# Redesigning an antibody against an MmcQ/YjbR family protein

The surface this antibody covers is mostly helical. One stretch of helix, near the target's N-terminus, presents a row of arginines, while another, near the C-terminus, mixes acidic side chains with tyrosines. The target is an MmcQ/YjbR family DNA-binding protein from Actinomycetes, and the binder is an Fv, a pair of heavy and light variable domains.

Target sequence: MTLTGARIQRTARRTATGLPDVSHDRPFTPKLDVYKTAGKVFLIVTDAPDEPADQIITVKCEPEQGGSLRMRYESIVPGRYLSKAHWISVGAGPDITADLIEYLVSHSYDLVHGPPPKDASLSQGIR

Starting design: VH: EVQLVQSGAEVKKPGESLKISCKGSGYNFEYSWIGWVRQMPGKGLEWMGIIYPHRSIIRYSPSFQGQVTISADKSITTAYLQWSSLKASDTAMYYCARYDYSYGYQYWGQGTLVTVSS VL: DIVMTQTPLSSPVTLGQPASISCRSSQSLVDSGGDNLLSWLQQRPGQPPRLLIYDATDRASGVPDRFSGSGAGTDFTLKISRVEAEDVGVYYCMQTLRYPFTFGGGTKVEIK

Predicted complex (target, then binder):
């Protein structure tokens, strides 16, 4: 089921806040809700309540993967606010699913925060 | 198509160990939360805990913390629920369910019946 | 922990008549984005739970429009506009705002 812009943003916010060491505020303008981990931006949510075409998210991505995503998905474009080589913006469009959004946000987090521990099952078992 | 397939029914004695499984397919297992729910005979649903395989984030209900172990193996897209020493009160149906931030608990396994008796 | 209280415990209903199930939470279920993180599940006899409603009001895929959810904050309602034989089962509300996630005690819908 294809998500609306509002649902894309909701999914992205919930994904981001479910990850460790995440904060967010609006340091530049009230329109942009900026999510950070380790002091670095990994997700921007653009408030556009009256303009559905502007209800987007912006996430970090490797340049090659970003190129592939932009070729595959009509509504994935170069990042609106940051380096166009390393950021993509995602709005409502064909094949934009909740699974894709959750992956893209988590992957952006990995690029900024660092990858998960390789031996994750041992790490969680020690809790 | 999203599917969660659980391991088969178990008949055990008190004090024995047990590990039951939930294999996910048709979605990105690594980047999805998977939870465990207990239903004792004739009773309601109880949330046991949840795991996010990608970063191995686990949350337990306080009622189950220290009583069970939740884990996952990304390479075979399988989540586990494990007891080191079963009690008769562990007799129940156990469900796994996939949680996503858009729809919540949309996909459920078929359940694993665990019977613990002397 | 957020306590979820369902009423009634049992709802015998004549076929074709409406049913209404109430769920009350001990704390507001509104998240930082303004959404109510309340789900309704159906469990038919001998089956796993099935998602009916998410975010208090939104029907899950494949759920008939005779099911509707309403409410906000701490008071929520599931309505079945015309009960059919296949609607027999136990209905649960569930919150996913704060860990531990918690269920209501369940409401049995049955045909009288």

Every structure and binding outcome here is a computer prediction, based on a model's assessment of the interface rather than on measurement.

Antibody residues carry the prefix H: or L: for the heavy or light chain, and unprefixed residues belong to the target. Numbering is sequential along each chain and follows no antibody scheme. In each round, a script makes substitutions in the best design so far, called the baseline.

At the start, light-chain aspartates face Arg7, Arg10 and Arg14. The heavy chain's binding loops, or CDRs, cover the stretch from Asp99 to Pro116, with CDR-H3 also reaching Thr11, Arg14 and Thr15.

## Round 1: H:Tyr27 and L:Asp31

Together, H:p.Tyr27Asp and L:p.Asp31Lys score far below the starting design. H:Tyr27 in CDR-H1 only grazes Asp99, while L:Asp31 in CDR-L1 forms a salt bridge with Arg14. The variant cannot be placed reliably on the target.

Repulsion is a plausible cause, since a lysine would now face Arg14 and an aspartate would sit near Asp99. The two effects cannot be separated, and neither substitution is kept.

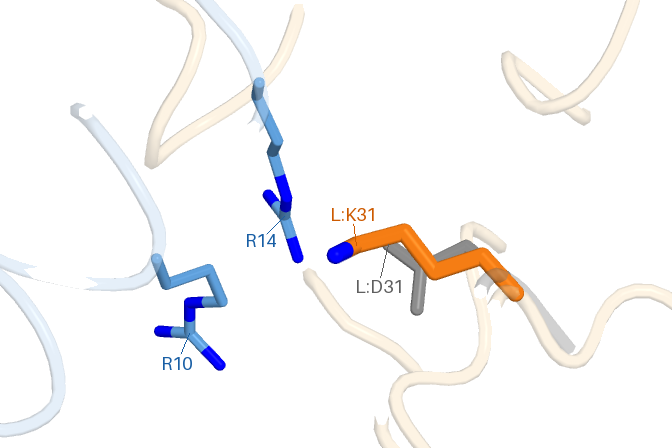
L:p.Asp31Lys is laid onto the earlier design's pose, with the old side chain in gray, the new one in orange, and the target's Arg10 and Arg14 in blue. Throughout, dashed lines are the polar contacts of just the one model drawn; only those that persist from model to model count as bonds in the text.

## Round 2: H:Arg98

The calculation strongly disfavors H:p.Arg98Tyr. The arginine, at the base of CDR-H3, makes a salt bridge with Asp99, and with tyrosine no convincing binding arrangement emerges. A neutral ring probably cannot stand in for that charge pairing, so the arginine stays.

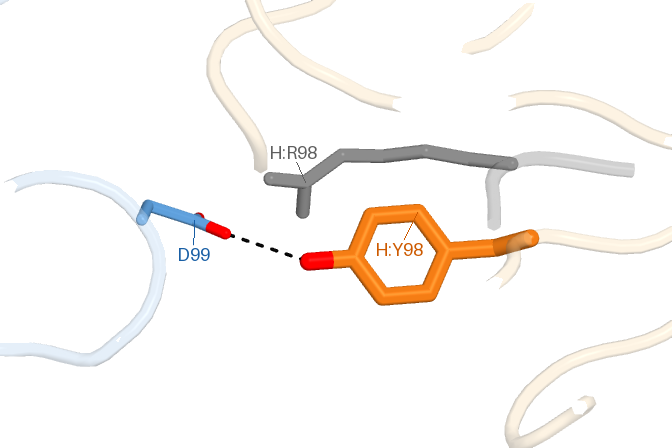
H:p.Arg98Tyr is shown with the target's Asp99.

## Round 3: H:Ser102 and L:Gly33

With H:p.Ser102Ala and L:p.Gly33Phe, the antibody is predicted to bind better. In CDR-H3, the alanine trades serine's hydrogen bond to Thr11 for light contact with Thr11 and neighbors including Leu3 and Ala98. In CDR-L1, where glycine has no lasting contact, phenylalanine rests against Arg13 and His24.

Packing also appears between H:Tyr101 and Thr11, H:Tyr103 and Leu3, and L:Tyr54 and Arg7. A broader, closer fit may explain the gain, though neither substitution can claim it alone. Both enter the baseline.

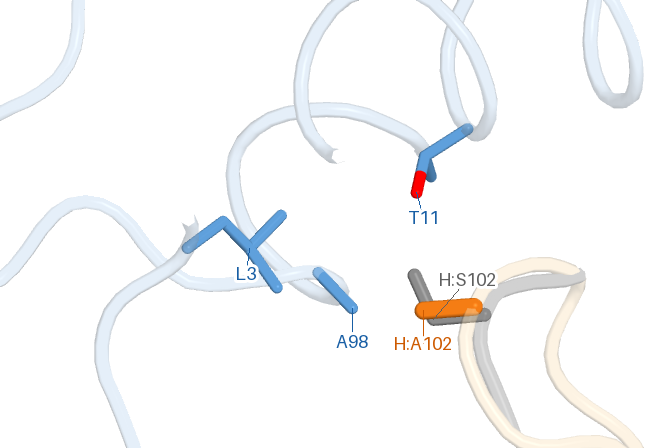
H:p.Ser102Ala is shown among the target's Leu3, Thr11 and Ala98.

## Round 4: H:His54 and L:Phe33

Combining H:p.His54Met with L:p.Phe33Asp is computed to be highly unfavorable. In the baseline, H:His54 in CDR-H2 hydrogen-bonds to Asp110 and lies against it and Pro116, while L:Phe33 covers Arg13 and His24.

The variant has no dependable modelled position. Removing a ring from each of these separate patches may cost too much, but the share of each is unknown. The baseline stands.

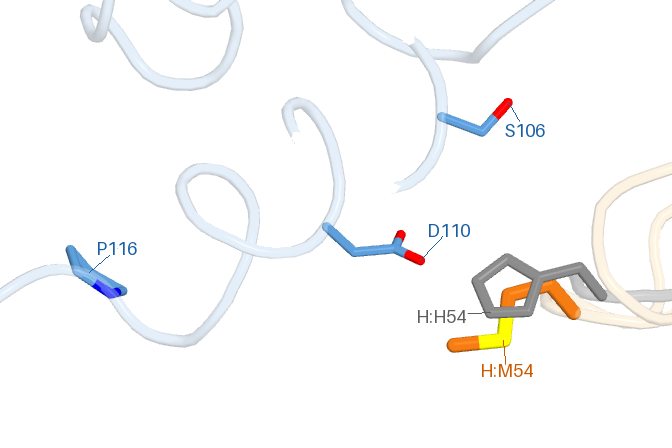
H:p.His54Met is shown near the target's Ser106, Asp110 and Pro116.

## Round 5: H:Tyr31

On its own, H:p.Tyr31Leu scores far below the baseline. This CDR-H1 tyrosine sits against the target's Tyr103 and Ser106, and with leucine the model finds no trustworthy complex. Leucine is hydrophobic but shorter and branched, which suggests that this patch of helix prefers a broad, flat ring. Tyrosine is retained.

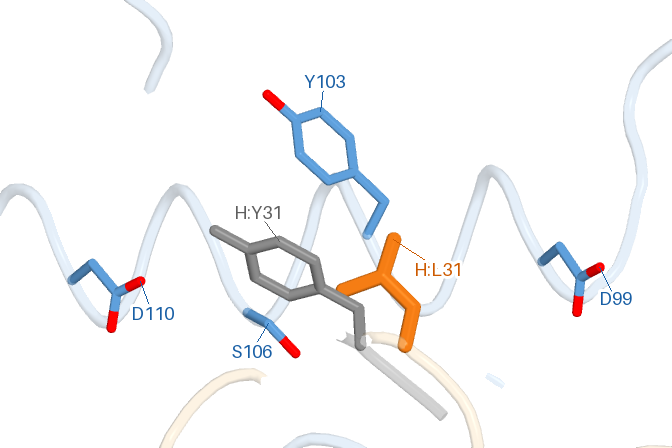
H:p.Tyr31Leu is shown with the target's Asp99, Tyr103, Ser106 and Asp110.

## Round 6: L:Phe101

The CDR-L3 substitution L:p.Phe101Arg is predicted to be beneficial. Neither side chain makes a persistent contact with the target, so the contacts do not explain the result. The arginine is carried forward.

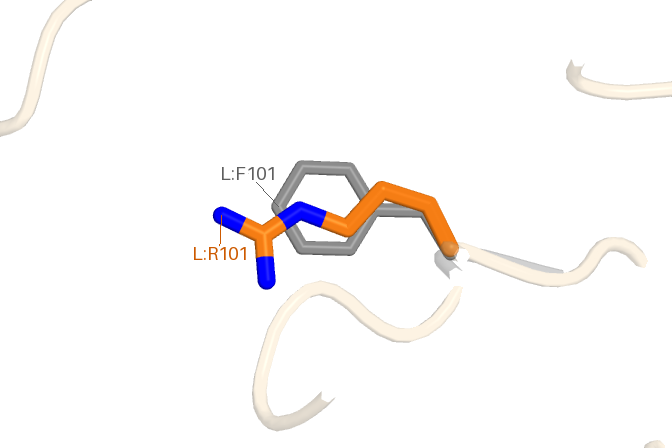
L:p.Phe101Arg is shown with no target residue close enough to draw.

## Round 7: H:Arg98 and L:Ser61

The pair H:p.Arg98His and L:p.Ser61Ala is disfavored by the calculation. Histidine loses the salt bridge to Asp99 and finds no stable replacement. In CDR-L2, alanine touches Met1 where serine has no regular partner, and H:Asn28 gains a backbone hydrogen bond to Asp99.

Histidine is shorter than arginine and mostly uncharged. As in round 2, the missing salt bridge is a likely cost, although the paired change prevents a firm assignment. Both substitutions are dropped.

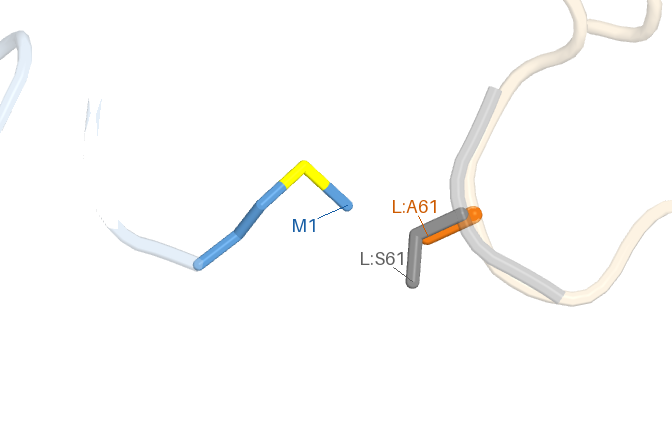
L:p.Ser61Ala is shown beside the target's Met1.

## Round 8: H:His54

The antibody carrying H:p.His54Leu is predicted to bind much worse. Leucine still meets Pro116 but loses both the hydrogen bond and the packing with Asp110. Next door, H:Arg55 loses its hydrogen bond to the Gly114 backbone.

A nonpolar side chain may be poorly suited beside the charged Asp110, a reading that also fits the methionine of round 4. The baseline is unchanged.

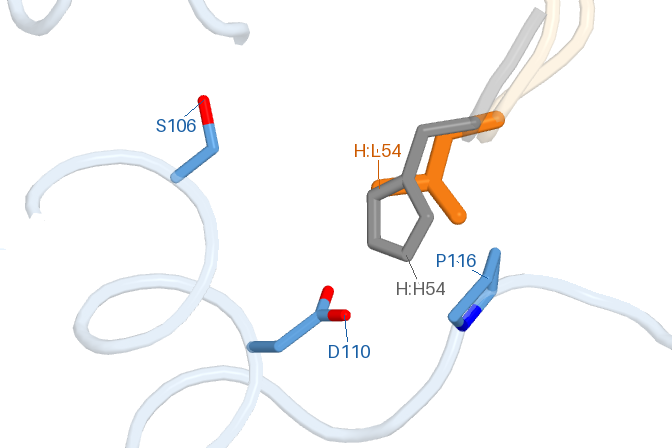
H:p.His54Leu is shown with the target's Ser106, Asp110 and Pro116.

## Round 9: H:His54 and H:Asp100

Made together, H:p.His54Asp and H:p.Asp100Ser score above the baseline. In CDR-H3, serine replaces a carboxylate close to the like-charged Glu102 and hydrogen-bonds to that residue. CDR-H2 makes the opposite trade, exchanging histidine's contacts for a negative charge near Asp110.

Elsewhere, H:Asn28 settles against Tyr103 and H:Tyr31 gains packing and a hydrogen bond with His107, while H:Tyr101 loses its packing with Thr11. Relief at Glu102 and a closer CDR-H1 may outweigh the new repulsion, but nothing shows that H:Asp54 helps by itself. Both substitutions join the baseline.

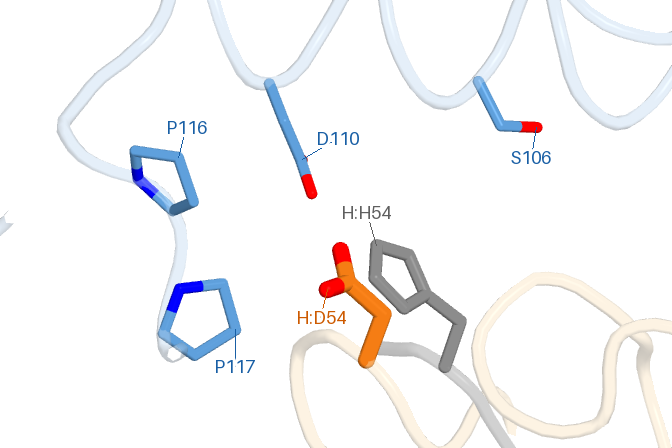
H:p.His54Asp is shown near the target's Ser106, Asp110, Pro116 and Pro117.

## Round 10: H:Tyr27 and H:Asn28

The combination of H:p.Tyr27Val and H:p.Asn28Val is predicted to be roughly neutral. H:Val27 gives up tyrosine's faint contact with Asp99, and H:Val28 leans on Tyr103 as asparagine does. This edge of CDR-H1 seems to tolerate valine, but with no clear gain the pair is not adopted.

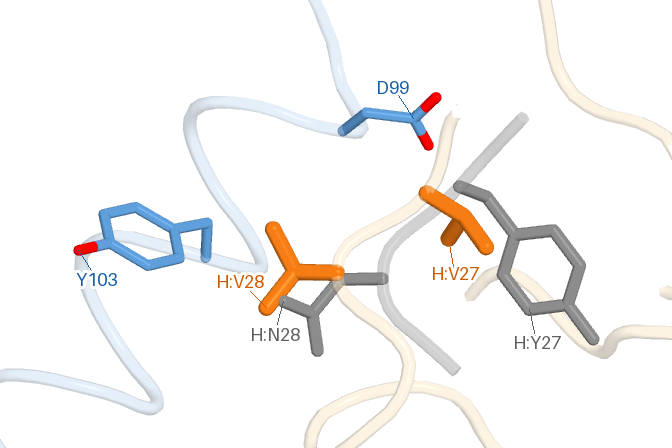
H:p.Asn28Val and H:p.Tyr27Val are shown with the target's Asp99 and Tyr103.

## Round 11: H:Tyr101

In CDR-H3, H:p.Tyr101Asp is computed to be unfavorable. The tyrosine spans both helices, packing against Arg14, Thr15, Gly18 and Glu102, with backbone hydrogen bonds to Arg14 and Glu102. Aspartate keeps most of this and adds a hydrogen bond to Thr15, but it loses Gly18 and brings negative charge close to Glu102.

New contacts elsewhere include a salt bridge from H:Arg98 to Glu102. The shorter reach and the repulsion apparently matter more, and tyrosine stays.

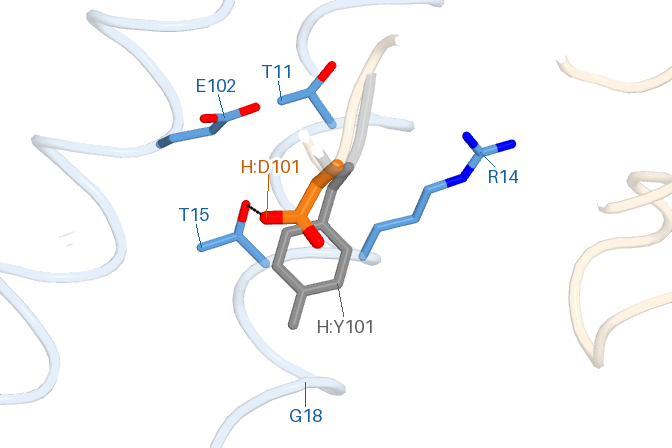
H:p.Tyr101Asp is shown among the target's Thr11, Arg14, Thr15, Gly18 and Glu102.

## Round 12: H:Tyr31 and L:Asp55

Pairing H:p.Tyr31Ile with L:p.Asp55Glu is predicted to be strongly deleterious. By now H:Tyr31 lies against Tyr103, Ser106 and His107 and hydrogen-bonds to His107 and Asp110. L:Asp55 in CDR-L2 forms salt bridges with Arg10 and Arg14.

The variant's placement is too uncertain to read contacts from. Losing the ring could be enough, judging by round 5, so the effect of the longer glutamate remains unknown. Neither is kept.

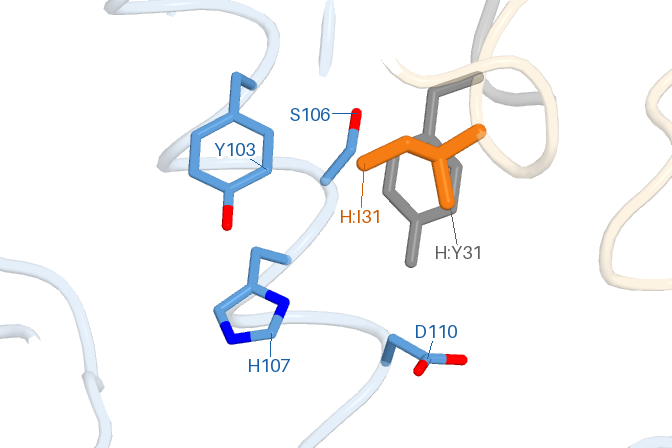
H:p.Tyr31Ile is shown with the target's Tyr103, Ser106, His107 and Asp110.

## Round 13: H:Ser100 and H:Tyr101

A variant with H:p.Ser100Asn and H:p.Tyr101Leu scores below the baseline. Asparagine hydrogen-bonds to Asp99 instead of serine's partner, Glu102. Leucine preserves the backbone hydrogen bonds but, like aspartate, misses Gly18.

H:Arg98 gains a salt bridge to Glu102, while H:Ala102 loses its backbone hydrogen bond to that residue and L:Asp58 loses its salt bridge to Arg10. Either substitution could be unsettling the loop's fit, and both are set aside.

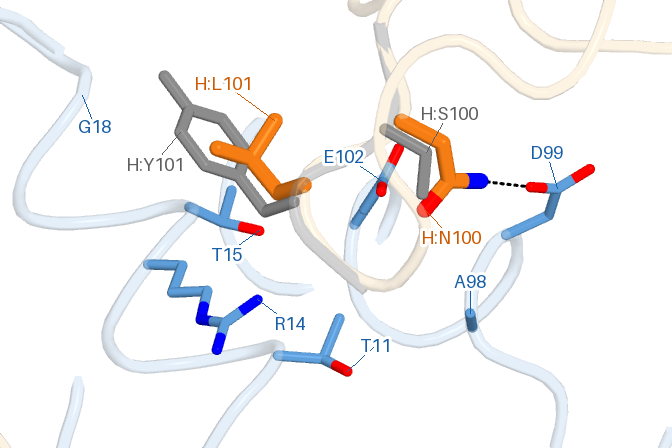
H:p.Tyr101Leu and H:p.Ser100Asn are shown with target residues including Arg14, Thr15, Gly18, Asp99 and Glu102.

## Round 14: H:Glu30 and H:Tyr31

With H:p.Glu30Gln and H:p.Tyr31Phe, the design scores about level with the baseline. Neither H:Glu30 nor H:Gln30 engages the target consistently. Phenylalanine retains the packing against Tyr103, Ser106 and His107 while losing the hydrogen bonds to His107 and Asp110.

Set beside leucine and isoleucine, this suggests that the aromatic ring matters much more than its hydroxyl. The baseline remains as it is.

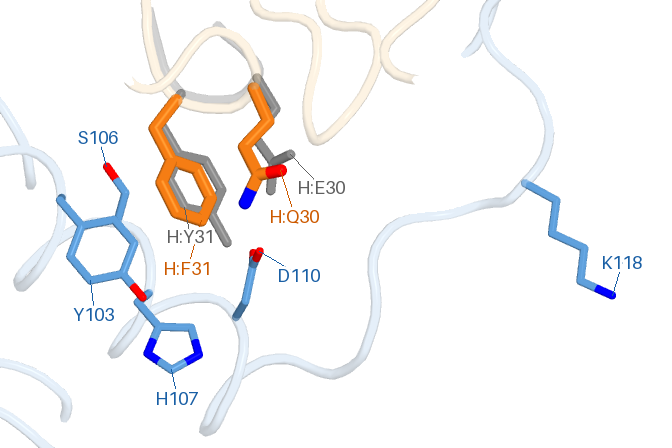
H:p.Tyr31Phe and H:p.Glu30Gln are shown with the target's Tyr103, Ser106, His107, Asp110 and Lys118.

## Round 15: H:Trp33 and H:Tyr101

Introducing H:p.Trp33Gly with H:p.Tyr101Pro gives a design predicted to bind worse. The CDR-H1 tryptophan just brushes Gly18, and glycine has no lasting contact. Proline, which lacks a backbone NH, loses the hydrogen bond to Glu102 along with tyrosine's packing against Gly18.

H:Ser32 and H:Arg98 gain interactions with Glu102, but H:Ser100 loses its hydrogen bond there, and H:Tyr52 loses its packing with Leu19 and its hydrogen bond to Ser106. A cavity left by tryptophan and a constrained CDR-H3 backbone could both contribute. Neither substitution is adopted.

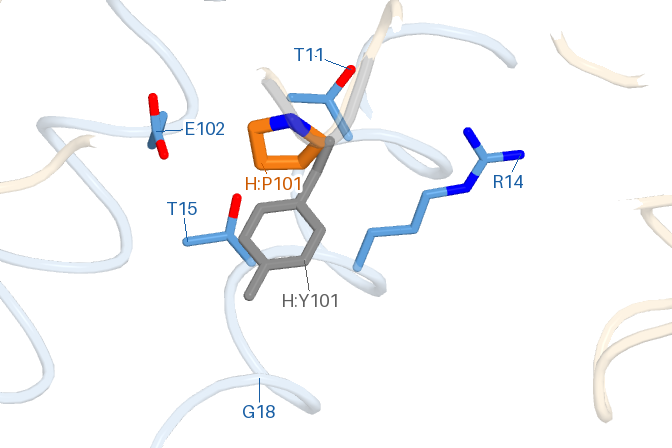
H:p.Tyr101Pro is shown among the target's Thr11, Arg14, Thr15, Gly18 and Glu102.

## The resulting design

The best design overall is the baseline from round 9, which scores far above the start. It carries H:p.His54Asp, H:p.Asp100Ser, H:p.Ser102Ala, L:p.Gly33Phe and L:p.Phe101Arg.

Final design: VH: EVQLVQSGAEVKKPGESLKISCKGSGYNFEYSWIGWVRQMPGKGLEWMGIIYPDRSIIRYSPSFQGQVTISADKSITTAYLQWSSLKASDTAMYYCARYSYAYGYQYWGQGTLVTVSS VL: DIVMTQTPLSSPVTLGQPASISCRSSQSLVDSFGDNLLSWLQQRPGQPPRLLIYDATDRASGVPDRFSGSGAGTDFTLKISRVEAEDVGVYYCMQTLRYPRTFGGGTKVEIK

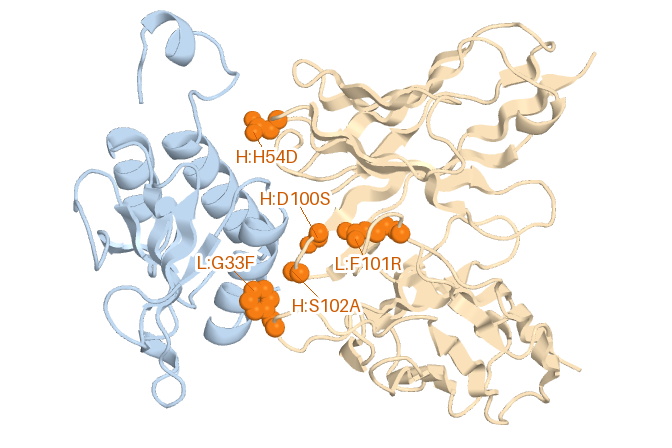
The whole final complex is shown with the target in pale blue, the binder in pale orange, and side chains that differ from the start as orange spheres.

## What this target wants from a binder

Along the acidic helix, the predictions favor an aromatic ring at H:31 against Tyr103, Ser106 and His107, and an arginine at H:98 paired with Asp99. Between the helices they favor tyrosine at H:101, which reaches Gly18 while its backbone bonds to Arg14 and Glu102. Small, uncharged neighbors at H:100 and H:102 are favored too, as is phenylalanine at L:33 over Arg13, Thr17 and His24, although each arrives as half of a pair. Arginine at L:101 is favored for reasons the contacts do not reveal.

The best-scoring design also keeps L:Asp35, L:Asp55 and L:Asp58 facing the arginine row, and H:Arg55 paired with Asp110, though none is tested alone.

The predictions argue against branched aliphatic side chains at H:31, leucine at H:54, and the replacements tried for H:Arg98 and H:Tyr101. More tentatively, they discourage negative charge beside Glu102 and positive charge beside Arg14, while the aspartate near Asp110 shows that a like charge can be tolerated in an otherwise favorable design.